The target is 5-carboxymethyl-2-hydroxymuconate isomerase from Pseudoalteromonas.

Target sequence: MPHIIIEHSPTLQIDASELLSSVHQSVIDSTLFDITTIKTRLIEYQACLLGDGKKDFVHVQIHLLEGRTQAQKQILSELVLARLQHVLSDSVSLSVHPYDLDPTIYRKN

Starting nanobody, numbered sequentially along its chain: QLQLVESGGGLVQAGGSMRLSCAASRNSDIYRMGWHRQAPGKQRELVAKIVMNFILYADSVKGRFTISRDNTKNTVYLQMNSLKVEDTAVYYCAAKVLLEPDDYWGQGTQVTVSS

Co-folded model of the target and the binder:
């Protein structure tokens, strides 16, 4: 059941569907989730300012139900990061972080 | 606590091939292994890595270099073909162990490509 939020700078040079499918596939490759439950989306910001002077960033938030171990989440983050590095220039600032959701308050149909 | 030992570097002519090896002292939940390089006056850069079963190459080496891993020997290899003078660098093995914050690094092995 993960919700995947891809956040990126306005000037990022990549086809949106390529970025979306690349991240989605990396979450599939983690084998942590039922493939039918993975929901991936993009948010392009209007503007950004990076402290290191880089022009572009991609940050991926992974919201998953509590229960995976720290090791599983570490591997998940590294797989997503490696996939981003595969499709994006070294000039792009990249980061990934998973977040546990409380299953007692999460609801879906 | 983990030690990484590189071998296989040296002098090679442009267009030639070379194979680097990196042996890890133990198989302690290593989930990422790879190679970086640093040329004189430049920053260390990723060459190739394996994260679980996913392989990533730097654009500058795609199609020429191949990374592989032998889990029975805790060893990662870098096969370097069609070498160019710009591949000249110290090559470092790196490994990431589960739940440990820092990477482990080898001492480095010099690769020199002459024209």
């Amino acid at each position: 059941m993960p919700h995947i939020i891809i956040e990126h700078s306005p000037t990022l040079q990549i086809d949106a569907s390529e970025l979306l499918s690349s991240v989605h596939q990396s979450v599939i490759d983690s084998t942590l989730f039922d493939i039918t439950t993975i929901k991936t989306r993009l948010i392009e910001y209007q503007a950004c300012l990076l402290g290191d002077g880089k022009k572009d960033f991609v940050h991926v938030q992974i919201h998953l139900l509590e229960g995976r171990t720290q090791a599983q989440k570490q591997i998940l983050s590294e797989l997503v990061l490696a996939r981003l590095q595969h499709v994006l220039s070294d000039s792009v600032s990249l980061s990934v972080h998973p977040y546990d959701l409380d299953p007692t308050i999460y609801r879906k149909n | 606590q983990l030690q990484l030992v590189e071998s296989g570097g040296g002098l090679v002519q442009a267009g030639g091939s070379m194979r680097l090896s990196c042996a890890a002292s133990r198989n302690s939940d290593i989930y990422r292994m790879g190679w970086h390089r640093q040329a004189p006056g430049k920053q260390r850069e990723l060459v190739a890595k394996i994260v679980m079963n996913f392989i990533l190459y730097a654009d500058s080496v795609k199609g020429r270099f191949t990374i592989s891993r032998d889990n029975t020997k805790n060893t990662v290899y870098l096969q370097m073909n069609s070498l160019k003078v710009e591949d000249t660098a110290v090559y470092y093995c790196a490994a990431k162990v589960l739940l440990e914050p820092d990477d482990y690094w080898g001492q480095g092995t010099q690769v020199t490509v002459s024209s």

All structures and effects on binding described here are computed, and none has been tested by experiment.

Problem: How does the nanobody fare with leucine in place of Phe54 in CDR2 and tyrosine in place of Leu99 in CDR3?

Solution: Predicted affinity decreases sharply, so the starting design remains the parent sequence. There, Phe54 rests against the target's Ala82, Arg83 and His86, while Leu99 meets target Gln70 and Ala71 and hydrogen-bonds through its backbone to Gln74. The new design cannot be placed reliably on the target, and neither substitution can be blamed alone.

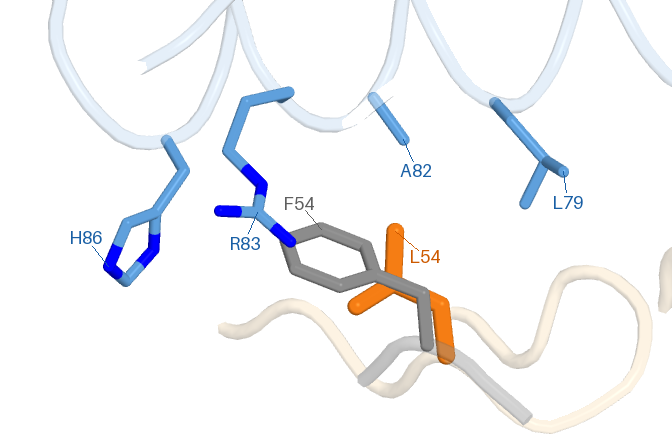
Leucine in place of Phe54, with the old side chain gray, the new one orange, and target Leu79, Ala82, Arg83 and His86 blue. Only one of the repeated predictions is pictured each time, with dashes for its possible hydrogen bonds; some don't hold up in repeat predictions, and the text doesn't count them.

Problem: What follows from phenylalanine in place of Tyr31 in CDR1 and tyrosine in place of Leu98 in CDR3?

Solution: Predicted affinity is about the same, and the parent sequence stays. Phe31 lacks the tyrosine's hydrogen bond to target Gln74 but still lies against Gln74, Ile75 and Glu78. Tyr98 touches target Ala71 and Ile75, as leucine does. Unless the two effects cancel, the hydroxyl at position 31 appears dispensable.

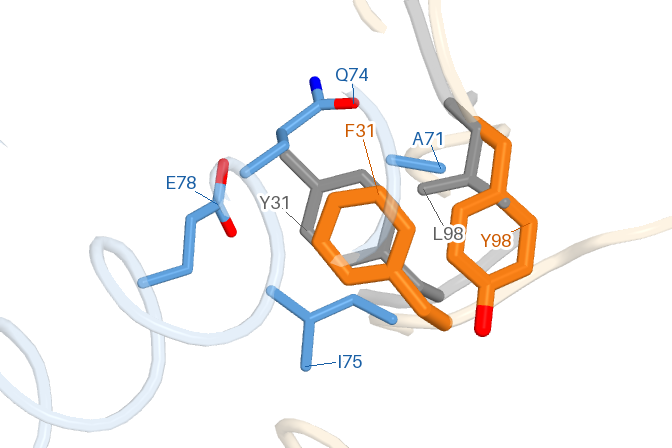
Phenylalanine in place of Tyr31 and tyrosine in place of Leu98, with target Ala71, Gln74, Ile75 and Glu78.

Problem: What does arginine in place of Tyr31 do?

Solution: This design is predicted to bind far worse and is set aside. It yields no dependable bound structure, so the new contacts are unknown. A flexible, charged chain may be a poor replacement for a flat ring against target Gln74, Ile75 and Glu78.

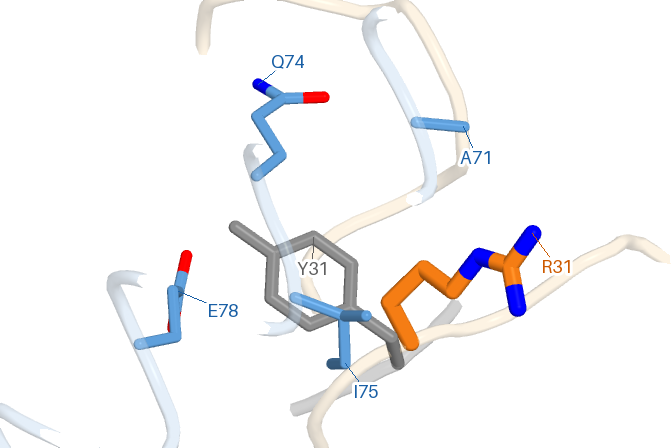
Arginine in place of Tyr31, near target Gln74, Ile75 and Glu78.

Problem: What about lysine in place of Arg32 in CDR1, together with leucine in place of Phe54?

Solution: The pair is computed to be strongly unfavorable and is dropped. In the parent sequence, Arg32 forms a salt bridge with target Glu78, and Phe54 covers target Ala82, Arg83 and His86. Lysine keeps the charge with less reach, and leucine lacks the ring. Either could matter, but the modeled complex is too uncertain to say.

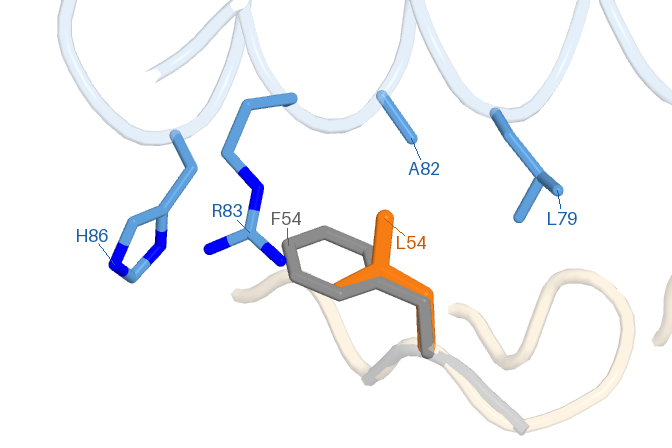
Leucine in place of Phe54, beside target Ala82, Arg83 and His86.

Problem: How does tryptophan in place of Leu56 in CDR2 affect the design?

Solution: Predicted affinity decreases, leaving the parent sequence unchanged. Leu56 sits against target Gln85 and His86 at the end of a helix. The bulky indole may not fit there, though no reliable placement is available to show it.

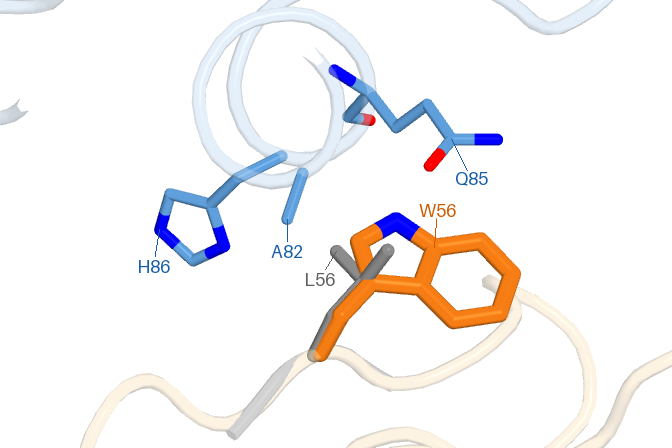
Tryptophan in place of Leu56, with target Ala82, Gln85 and His86.

Problem: What happens with alanine in place of Leu98?

Solution: The design is expected to be a much stronger binder and becomes the parent sequence. Leu98 touches target Ala71 and Ile75, whereas Ala98 keeps firm contact only with Ala71, and the binder's Tyr31 loses its hydrogen bond to target Gln74. These losses do not explain the gain. A small side chain may let CDR3 settle more comfortably than leucine or tyrosine does.

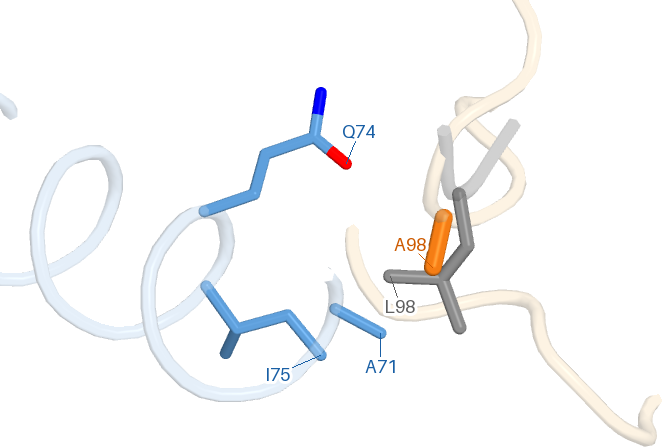
Alanine in place of Leu98, near target Ala71, Gln74 and Ile75.

Problem: What is the effect of valine in place of Phe54?

Solution: Predicted affinity decreases steeply, so phenylalanine stays. Val54 keeps contact with target Ala82 and Arg83 but trades His86 for Leu79. Nearby, the binder's Val51 loses target Leu79, and its Asn53 meets target Asp29. The loop seems to shift without a ring long enough to reach His86.

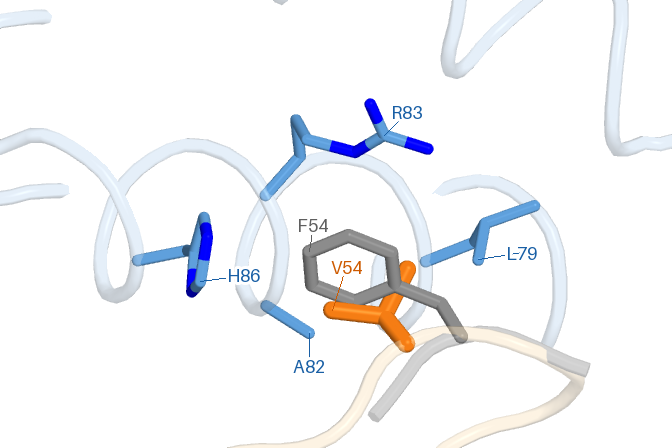
Valine in place of Phe54, with target Leu79, Ala82, Arg83 and His86.

Problem: How do tyrosine in place of Lys49 in CDR2 and isoleucine in place of Leu99 fare together?

Solution: The design is predicted to bind much worse, and neither substitution is kept. Tyr49 retains the hydrogen bond to target Gln85 and adds contact with Ala82, Ile99 reproduces leucine's contacts, and the binder's Phe54 gains target Leu79. The contacts therefore leave the decline unexplained. The lost charge at 49 or the altered branching at 99 could be responsible.

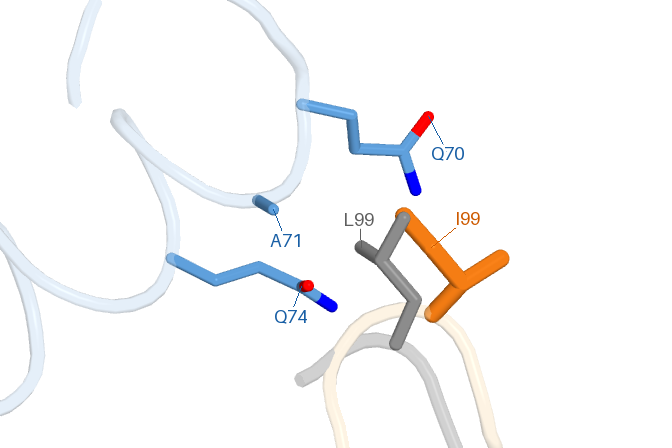
Isoleucine in place of Leu99, beside target Gln70, Ala71 and Gln74.

Problem: What comes of proline in place of Ile55 and valine in place of Leu56, both in CDR2?

Solution: Predicted affinity increases, and both enter the parent sequence. Ile55 has no lasting target contact, and Pro55 only grazes target His86. Position 56 keeps target Gln85 while exchanging His86 for Ala82. The binder's framework residue Asp59 gains backbone-mediated hydrogen bonds with target Asp90, although this brings two negative charges close. Together, the substitutions may let the framework approach that target loop.

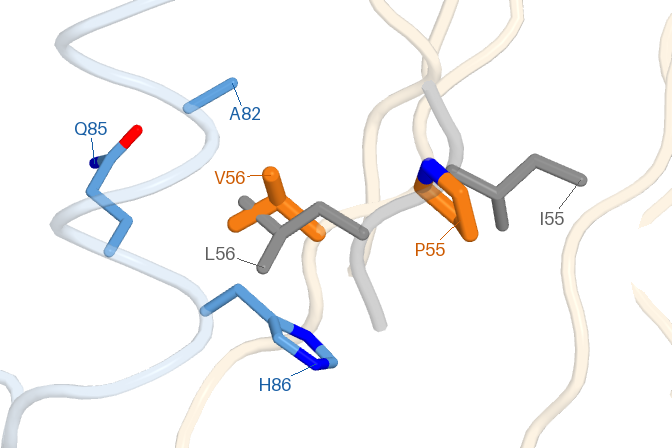
Proline in place of Ile55 and valine in place of Leu56, with target Ala82, Gln85 and His86.

Problem: What does glycine in place of Leu99 do?

Solution: The substitution is computed to be favorable and is carried forward. Gly99 gives up leucine's contacts with target Gln70 and Ala71 but keeps the backbone hydrogen bond to Gln74, which now also bonds to the backbone of the binder's Glu100. Glycine's flexibility plausibly helps CDR3 turn its main chain toward that glutamine.

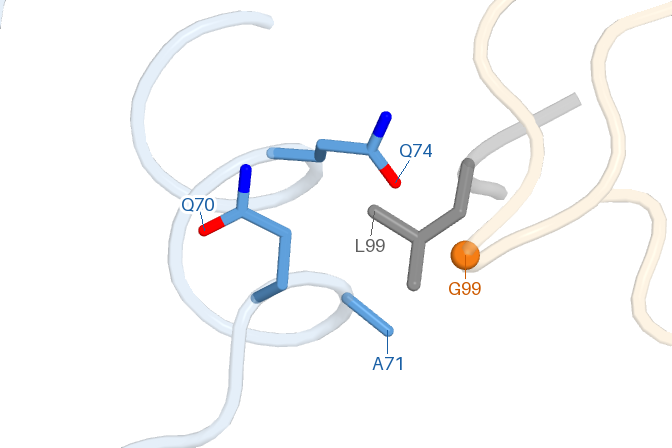
Glycine in place of Leu99, near target Gln70, Ala71 and Gln74.

Problem: How does isoleucine in place of Met52 in CDR2 compare?

Solution: It is predicted to bind about equally well, and the parent sequence keeps methionine. Both side chains nestle against target Ile75 and Leu79, suggesting that this nonpolar patch accepts more than one hydrophobic shape.

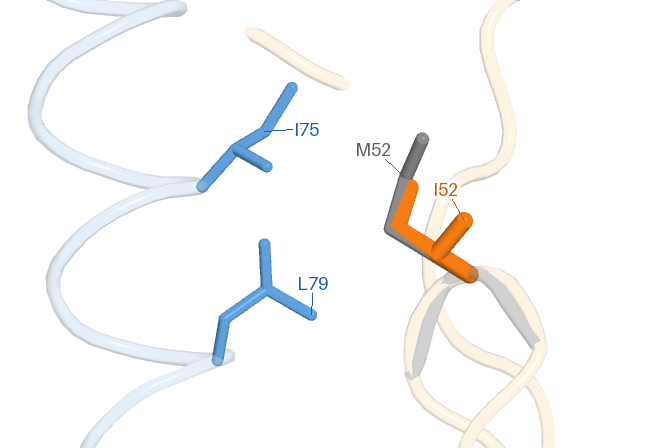
Isoleucine in place of Met52, with target Ile75 and Leu79.

Problem: What happens with leucine in place of Val56, while Pro55 stays?

Solution: A much weaker binder is expected, so valine is retained. Leu56 returns to target Gln85 and His86, leaving Ala82, and the binder's Asp59 loses its hydrogen bonds to target Ser89 and Asp90. Valine thus matters in its own right, at least beside Pro55. As the tryptophan design also hints, a larger residue here may hold the framework away.

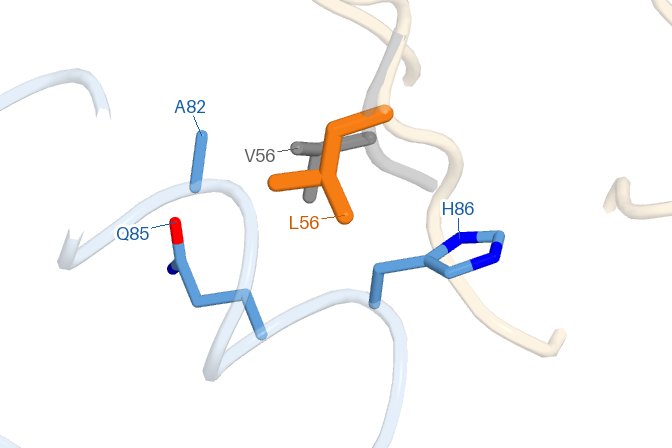
Leucine in place of Val56, beside target Ala82, Gln85 and His86.

Problem: What is the effect of aspartate in place of Ala98?

Solution: It is computed to be unfavorable, and alanine stays. In the parent sequence, Ala98 now only brushes target Ala71, Gln74 and Ile75. Asp98 still skims Ala71 and Ile75, but the binder's Gly99 and Glu100 lose their backbone bonds to Gln74, and its Met52 loses Ile75. A charge beside this nonpolar surface probably unsettles the loop.

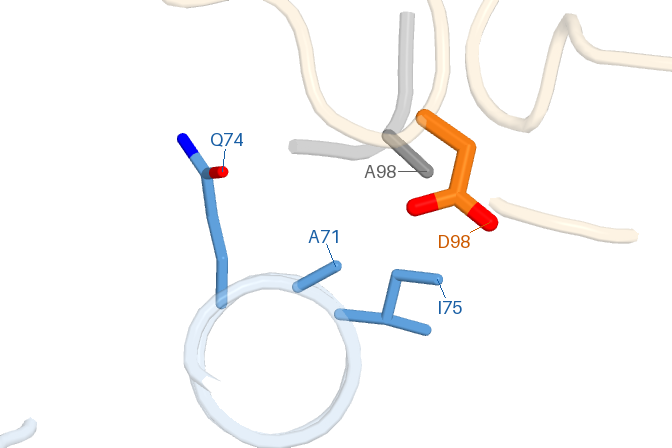
Aspartate in place of Ala98, with target Ala71, Gln74 and Ile75.

Problem: What about arginine in place of Lys96 in CDR3?

Solution: Predicted affinity is essentially unchanged, and the parent sequence stands. Lys96 makes only glancing contact with target Gln74 and Glu78, while Arg96 forms a salt bridge with Glu78. That bridge may add little because the binder's Arg32 already pairs with the same glutamate.

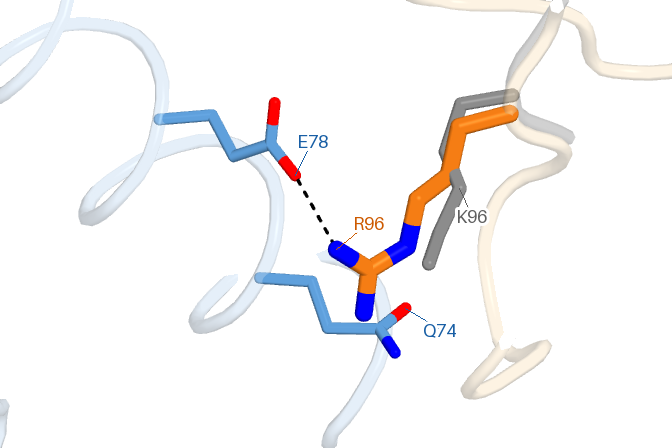
Arginine in place of Lys96, near target Gln74 and Glu78.

Problem: What follows from arginine in place of Tyr31, combined with glutamate in place of Pro101 in CDR3?

Solution: The design is predicted to bind far worse and is discarded. By now Tyr31 lies against target Ile75 and Glu78 and hydrogen-bonds to the latter, whereas Arg31 keeps only Ile75. Glu101 loses proline's faint contact with target Gln74. The binder's Arg32 gains packing against Glu78, but its Glu100 loses the backbone bond to Gln74. The earlier result for Arg31 alone makes it a likely contributor, without clearing Glu101.

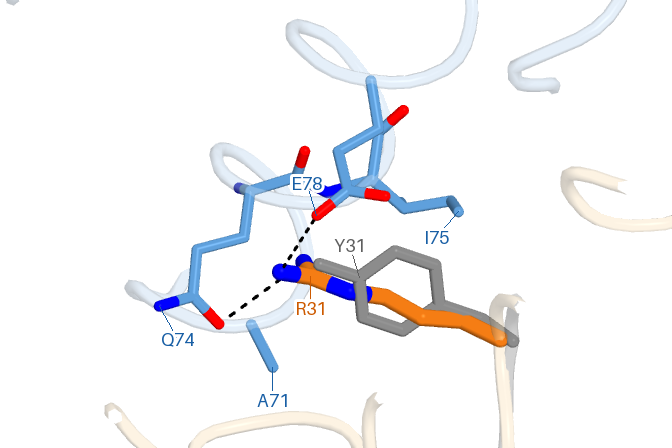
Arginine in place of Tyr31, with target Ala71, Gln74, Ile75 and Glu78.

Problem: How does histidine in place of Lys49 fare?

Solution: Predicted affinity decreases greatly, so lysine remains. Lys49 hydrogen-bonds to target Gln85, which the shorter histidine scarcely reaches. Since the tyrosine design keeps that bond and also fares poorly, lysine's charge or flexibility may count too, although that design carries a second substitution.

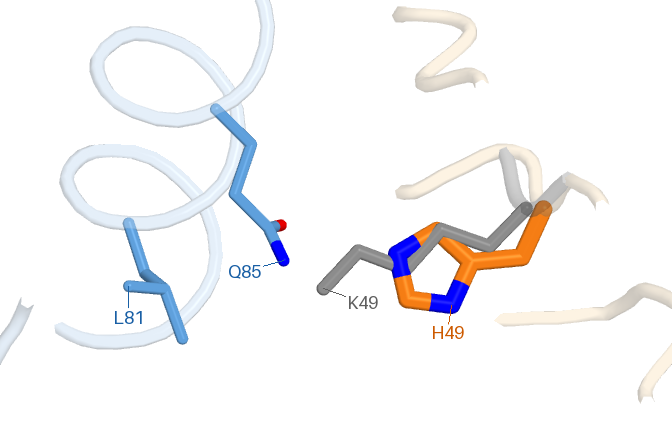
Histidine in place of Lys49, beside target Leu81 and Gln85.

The best design overall has proline in place of Ile55, valine in place of Leu56, alanine in place of Leu98 and glycine in place of Leu99. It is predicted to bind far better than the starting nanobody, and its interface is modeled with confidence.

Final sequence: QLQLVESGGGLVQAGGSMRLSCAASRNSDIYRMGWHRQAPGKQRELVAKIVMNFPVYADSVKGRFTISRDNTKNTVYLQMNSLKVEDTAVYYCAAKVAGEPDDYWGQGTQVTVSS

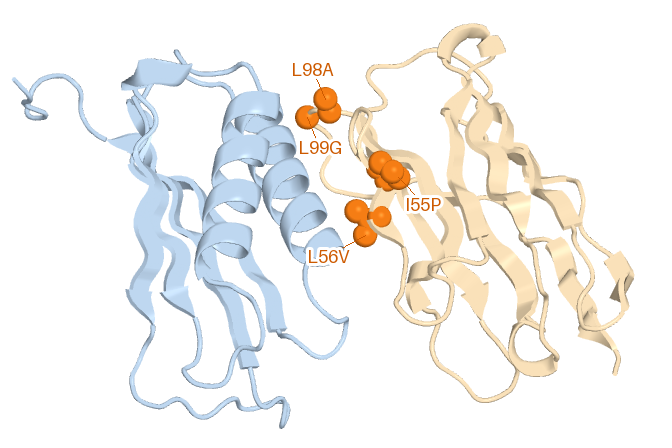
The final complex, with the target pale blue, the binder pale orange and the side chains that differ from the start as orange spheres.

The predictions favor a binder that covers the target's helical face from Ala71 to His86 and reaches the loop beyond. They favor aromatic rings at binder position 31, against target Ile75 and Glu78, and at 54, against Ala82, Arg83 and His86. The binder's Val51 and either methionine or isoleucine at 52 cover the patch around target Leu79, while its Arg32 and Lys49 supply polar partners for target Glu78 and Gln85.

Elsewhere the models prefer small residues. Valine at 56, beside Pro55, goes with hydrogen bonds from framework Asp59 to target Ser89 and Asp90, and alanine at 98 with glycine at 99 suits backbone bonding to target Gln74. The predictions argue against replacing either ring with the nonaromatic residues tried, exchanging Lys49 for histidine, enlarging position 56 or putting a negative charge at 98, and they give no clear reward for an extra salt bridge to target Glu78.